# Fitting a minibinder to a HEAT repeat protein

The binder covers a mostly helical surface of a HEAT repeat protein from *Aestuariispira insulae*, where alanines and leucines lie among serine, lysine, histidine and glutamine side chains. All verdicts on binding here are computed from the interfaces of predicted structures, with nothing measured.

Target sequence: MWPDGYCKPVPPVLDDANRVSMKAAALHFDQIFAGDDVASICEAILQAAGLMKDWEWVFVRVQSMLERPDPGIRIGAMKGLGHLVRENEKLDLDAAEEMVGMWLESEDLALREQCEQVKGYILEARLHHRKLGF

Starting binder, 72 residues: MSPRERERERVNREIREEAKEFLREQLEQAEVRPLSPGSRRFLRLFLRVFAPYVAADPELARLAEAAEAKLA

The binder's first helix runs along the target from A17 to Q31, while its second reaches target H28, G50 and L51. Each variant is made from the current lead, initially this starting design, and compared with it.

## N12R/E14D

What happens when N12R/E14D lengthens one first-helix side chain and shortens another? The variant comes out behind in the prediction and is dropped. Binder N12 hydrogen-bonds to target Q31, which arginine only grazes. Binder E14 forms a salt bridge with target K23 and rests on L27; aspartate, perhaps too short, loses the bridge and most of the packing.

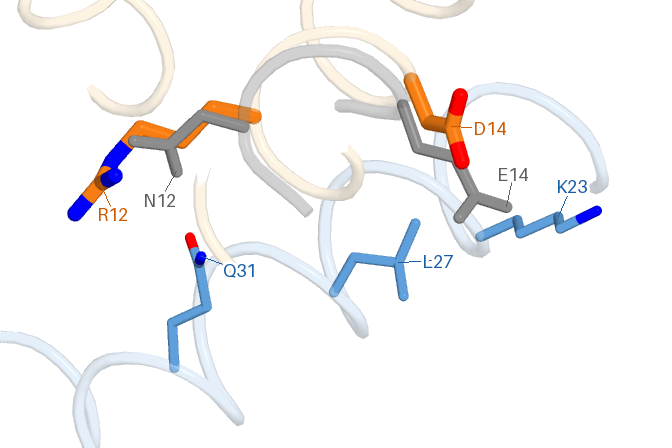
N12R/E14D, with old side chains in gray, new ones in orange and target K23, L27 and Q31 in blue. Here and below, any dashes link polar atoms that lie close in one sampled model; a bond that most other predictions lack is treated as absent in the text.

## L45K/F50L

How does L45K/F50L fare in the second helix? It comes out ahead in the prediction and becomes the current lead. Binder position 45 trades packing against target G50 and L51 for a hydrogen bond to the G50 backbone. Binder L50 gives up phenylalanine's contacts with target A24, A25 and H28, although binder F46 picks up A24. The new bond may outweigh the lost packing, but neither substitution is tested alone.

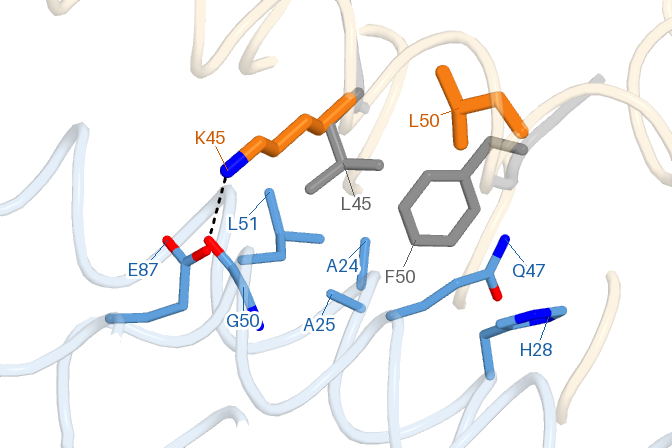
L45K/F50L beside target A24, A25, H28, G50 and L51.

## F22E/F42S

What if F22E/F42S replaces two aromatic residues with polar ones? The prediction puts this variant ahead, and both substitutions carry forward. In the first helix, E22 adds hydrogen bonds to target S21, including its backbone, where phenylalanine only packs, and also meets V20. In the second, S42 leaves target S21 and just brushes L51. Either change could be responsible.

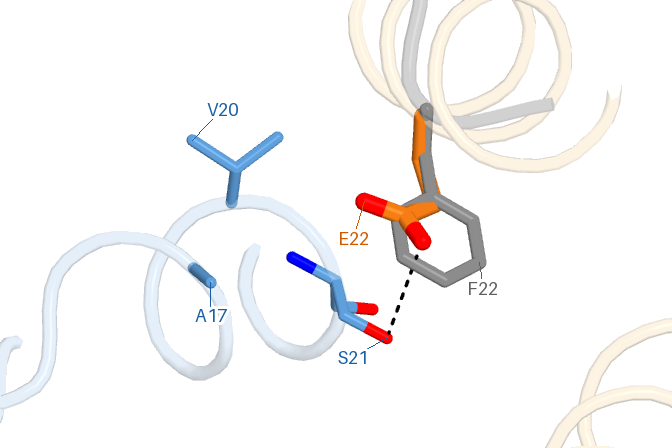
F22E beside target A17, V20 and S21.

## N12L/E14L

Where do the two leucines of N12L/E14L leave the design? It comes out far behind in the prediction. Leucine cannot reproduce binder N12's hydrogen bond to target Q31, binder L14 scarcely reaches target L27, and the binder shifts. Losing that bond plausibly contributes.

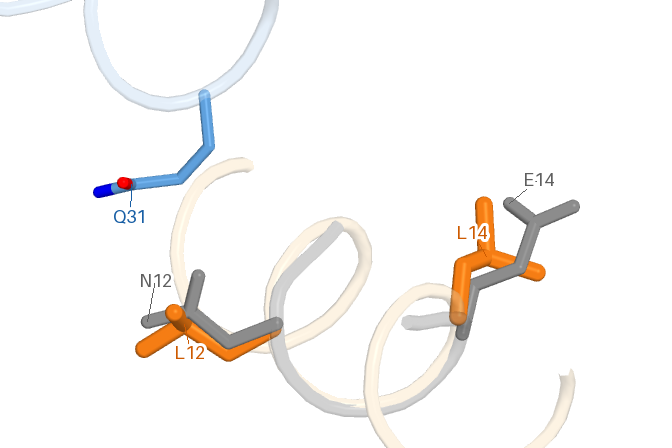
N12L/E14L near target Q31, with the old binder laid onto the new pose.

## S42I/F46L

Does S42I/F46L change how the second helix fares? The prediction comes out about level, so the current lead stays. Binder I42 packs against target L51, and position 46 moves from target A24 and A25 to L51 as well. One hydrophobic contact may be compensating for another.

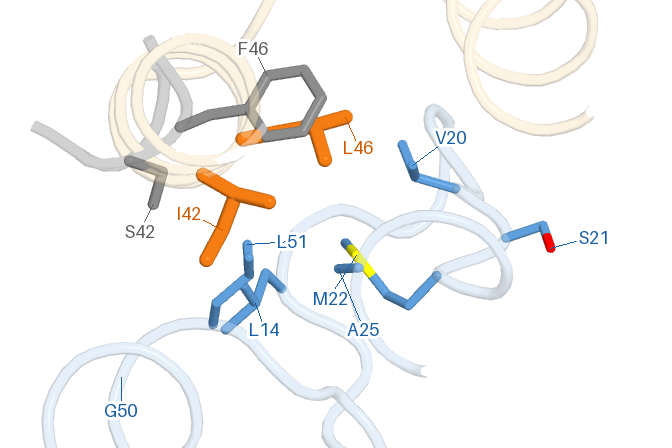
S42I/F46L near target S21, A25, G50 and L51.

## R8Y/E25Q/V49K

What follows from R8Y/E25Q/V49K, spread over two helices? This variant falls far behind, with no reliable placement predicted. Binder R8 and E25 only skim the target, whereas V49 sits against target A25, H28 and F29. A long, charged lysine in that largely nonpolar spot is a likely cause, though it is not isolated.

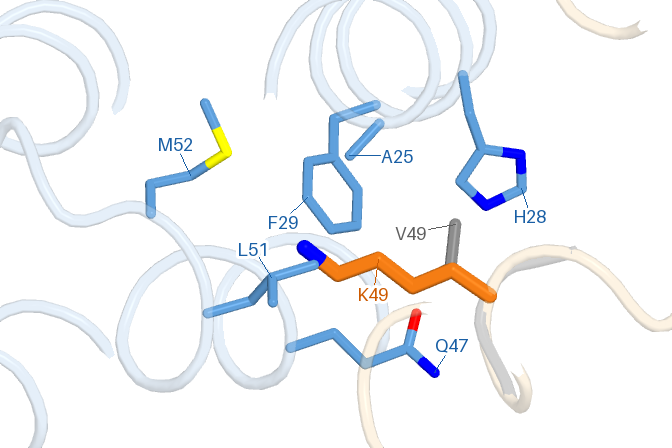
V49K laid onto the earlier pose, among target A25, H28, F29 and L51.

## I15T/E22V

How does the first helix take I15T/E22V? The pair comes out far behind in the prediction, and its docking is uncertain. Threonine brings a hydroxyl to where binder I15 packs against target L27 and H28. Valine cannot make binder E22's hydrogen bonds to target S21. Both losses could matter.

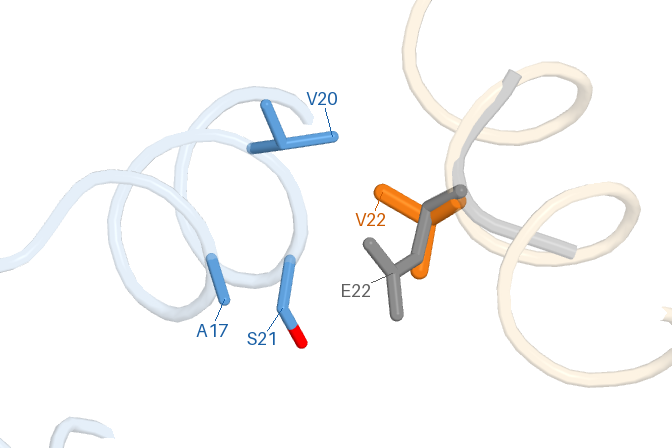
E22V superimposed on the earlier pose, near target A17, V20 and S21.

## E22L/F46S/Y53Q

And the combination E22L/F46S/Y53Q? The prediction leaves it far behind, without a dependable pose. It removes binder E22's bonding group at target S21, the F46 ring on target A24 and A25, and the Y53 ring that both packs and hydrogen-bonds at target H28. So much changes that no single cause emerges.

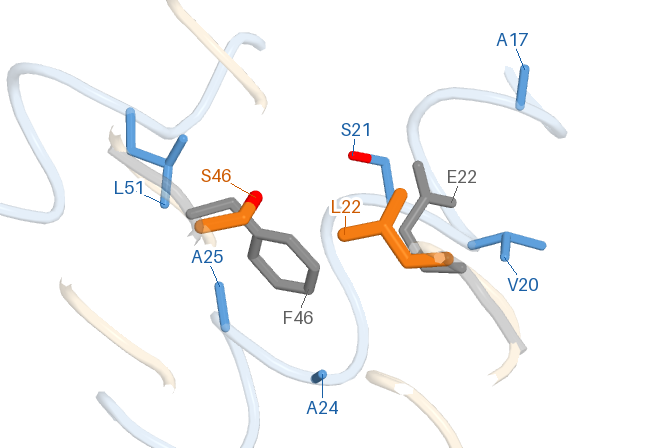
E22L/F46S laid onto the earlier pose, by target V20, S21, A24 and A25.

## E22F/A61S

What comes of restoring a phenylalanine through E22F/A61S? The variant finishes roughly even in the prediction and is not kept. Binder F22 makes no lasting target contact here, nor does either residue at position 61 in the third helix. E22's hydrogen bonds to target S21 therefore seem dispensable.

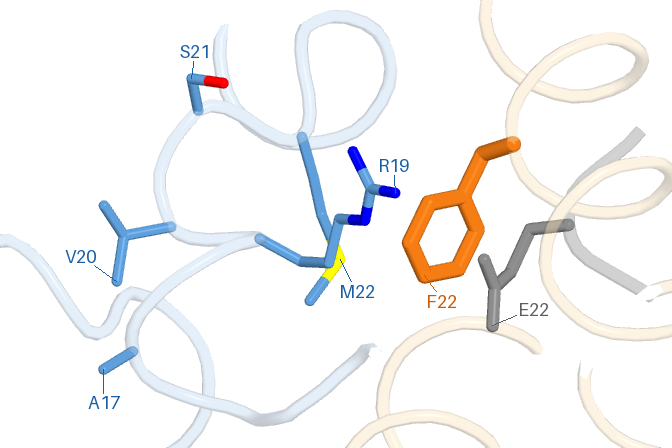
E22F near target A17, V20 and S21.

## K45V/Y53A

How do the smaller side chains of K45V/Y53A compare? They come out far behind, and the prediction cannot place the binder with confidence. Valine lacks the amine that binder K45 offers to the backbone of target G50, and alanine lacks the ring and hydroxyl that meet target H28. The second helix probably loses anchoring.

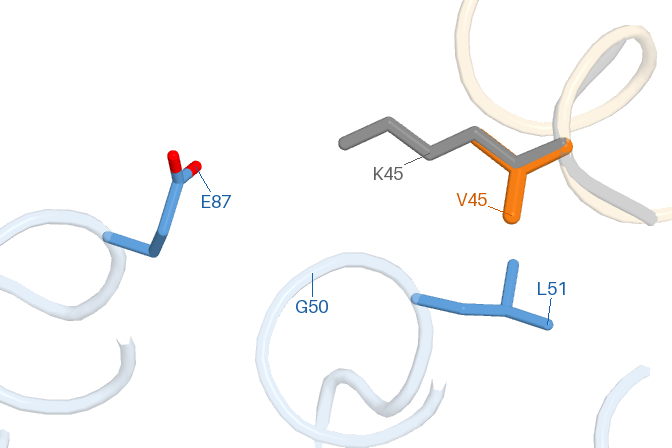
K45V superimposed on the earlier pose, by target G50, L51 and E87.

## N12S/E18W/E22V

What does N12S/E18W/E22V do along the first helix? It lands far behind in the prediction, with no trustworthy arrangement. Binder E18 lies against target K23 and A24, where bulky tryptophan may fit poorly. The hydrogen bonds from binder N12 to target Q31 and from binder E22 to target S21 are also at stake.

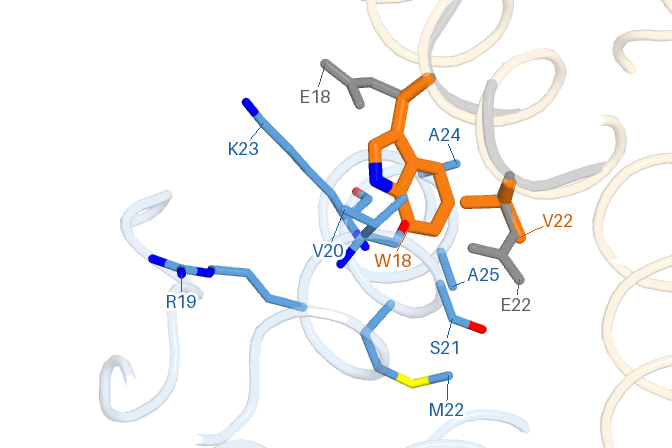
E18W/E22V laid onto the earlier pose, near target V20, S21, K23 and A24.

## N12F/E18D

Where does N12F/E18D stand? It comes out far behind the current lead, its predicted placement unresolved. Aspartate keeps binder E18's charge but has less reach toward target K23 and A24, while phenylalanine cannot hydrogen-bond to target Q31. Either could explain the drop.

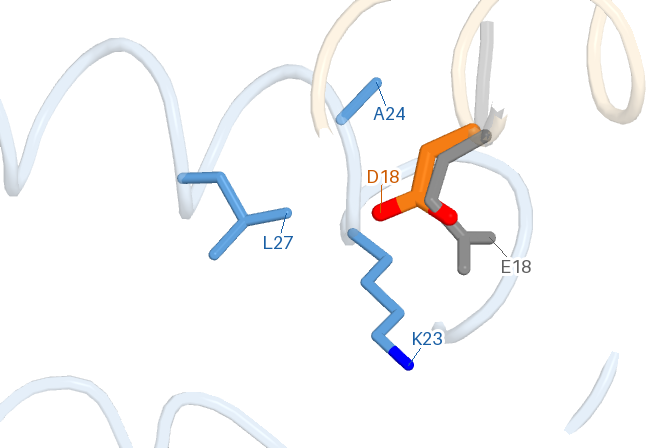
E18D superimposed on the earlier pose, beside target K23, A24 and L27.

## E22F/R33G/Y53H

What is the effect of E22F/R33G/Y53H? The variant comes out ahead in the prediction and takes over as the current lead. Binder H53 keeps a hydrogen bond to target H28 without tyrosine's packing, F22 rests on target S21 without glutamate's bonds, and loop position 33 has no steady contact before or after. Elsewhere, binder V49 gains target Q47 and L51, and binder L50 gains target A25. The second helix may sit better, but no one substitution can take the credit.

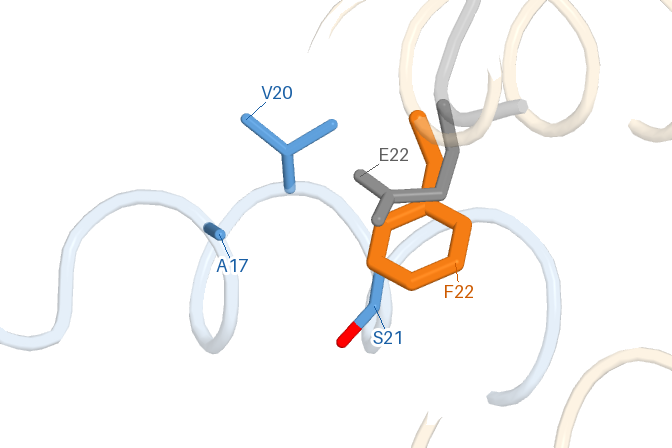
E22F alongside target A17, V20 and S21.

## F46L/L50I

How much does the hydrophobic exchange F46L/L50I matter? It puts the design far behind in the prediction, with no convincing pose. In the current lead, F46 covers target S21 and A24, and L50 meets target A25. Since F46L is tolerated alongside S42I in an earlier background, the trouble may lie in isoleucine's branching at position 50 or in the changed context.

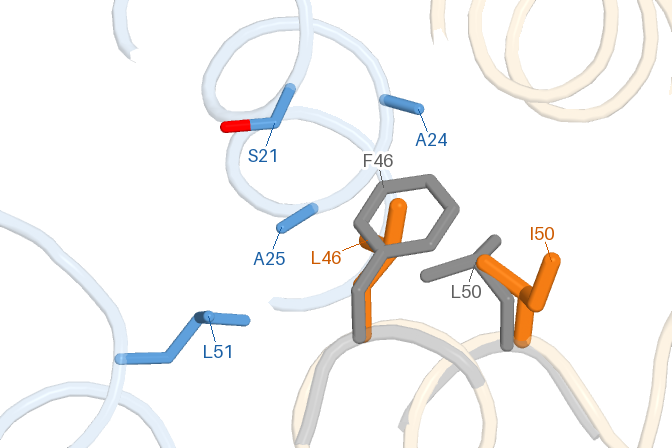
F46L/L50I laid onto the earlier pose, by target S21, A24, A25 and L51.

## S42A/F46M

What about S42A/F46M in the same helix? The prediction is close to a tie, and the current lead remains. Binder A42, like serine, hardly touches target L51. Binder M46 exchanges target S21 and A24 for M22, A25 and L51, while neighboring contacts rearrange. Flexible methionine appears to find comparable packing.

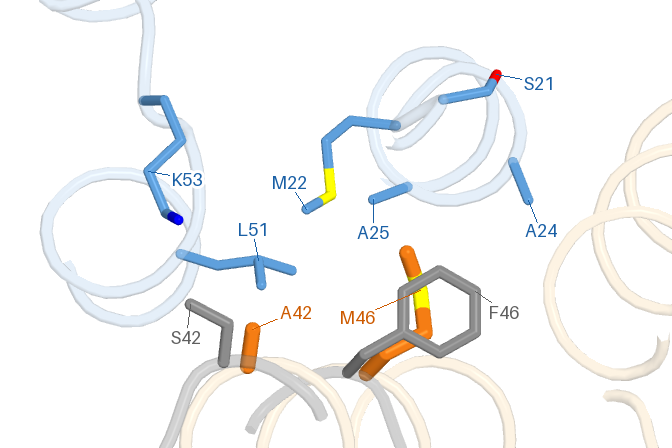
S42A/F46M among target S21, M22, A24, A25 and L51.

## E14I/F22L

How does the aliphatic pair E14I/F22L do? It comes out far behind in the prediction, and its position on the target is unclear. Binder E14 lies against target L27, and binder F22 against target S21. Removing a negative charge near target K23 may hurt, but these modest contacts do not explain so large a fall.

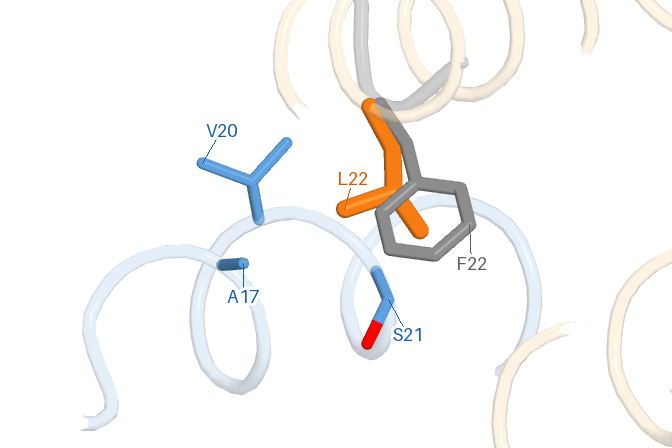
F22L superimposed on the earlier pose, near target A17, V20 and S21.

## E18Q/E25M

What happens when E18Q/E25M removes two first-helix charges? The prediction places the variant far behind. Binder E18's salt bridge to target K23 disappears, as does E25's light touch on target A17 and V20. The binder docks differently, with Q18 on target L123 and M25 on target E116, suggesting that the charges help select the original site.

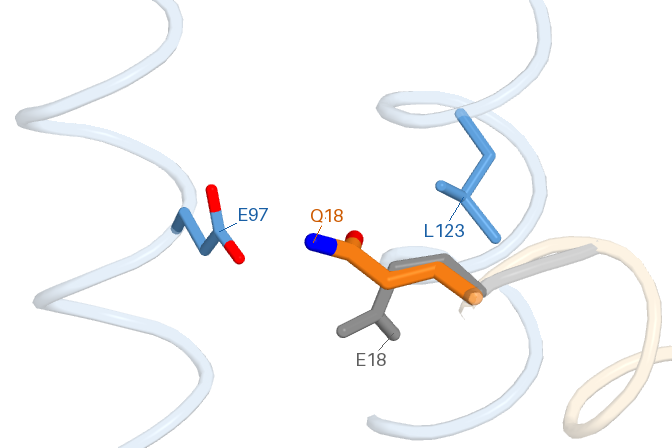
E18Q near target E97 and L123, with the old binder laid onto the new pose.

## The resulting design

The best design comes from the E22F/R33G/Y53H variant and carries R33G/F42S/L45K/F50L/Y53H relative to the start, with position 22 back at phenylalanine. It comes out far ahead of the starting design in the prediction, and its interface is modelled with confidence.

Final sequence: MSPRERERERVNREIREEAKEFLREQLEQAEVGPLSPGSRRSLRKFLRVLAPHVAADPELARLAEAAEAKLA

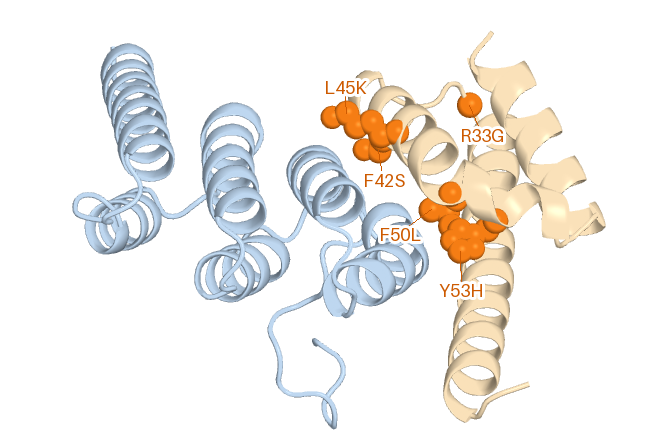
The final complex, with the target in pale blue, the binder in pale orange and side chains that differ from the start as orange spheres.

## What this target wants

Because substitutions always come in groups here, preferences at single positions are inferences. On the binder's first helix, the predictions favor N12 to hydrogen-bond with target Q31, E14 and hydrophobic I15 against target L27, and a full-length glutamate at 18 to pair with target K23. Binder position 22 accepts phenylalanine or glutamate by target S21, whereas every variant with valine or leucine there falls far behind.

On the second helix, they favor lysine at 45 for the backbone of target G50, compact hydrophobic V49 against target H28 and F29, leucine at 50, and a hydrogen-bonding ring, histidine or tyrosine, at 53 for target H28. Binder position 42 can be small, and 46 suits phenylalanine or methionine. The predictions argue against combinations that put a charge at 49, remove the ring at 53, or replace the polar side chains at 12, 14 and 18.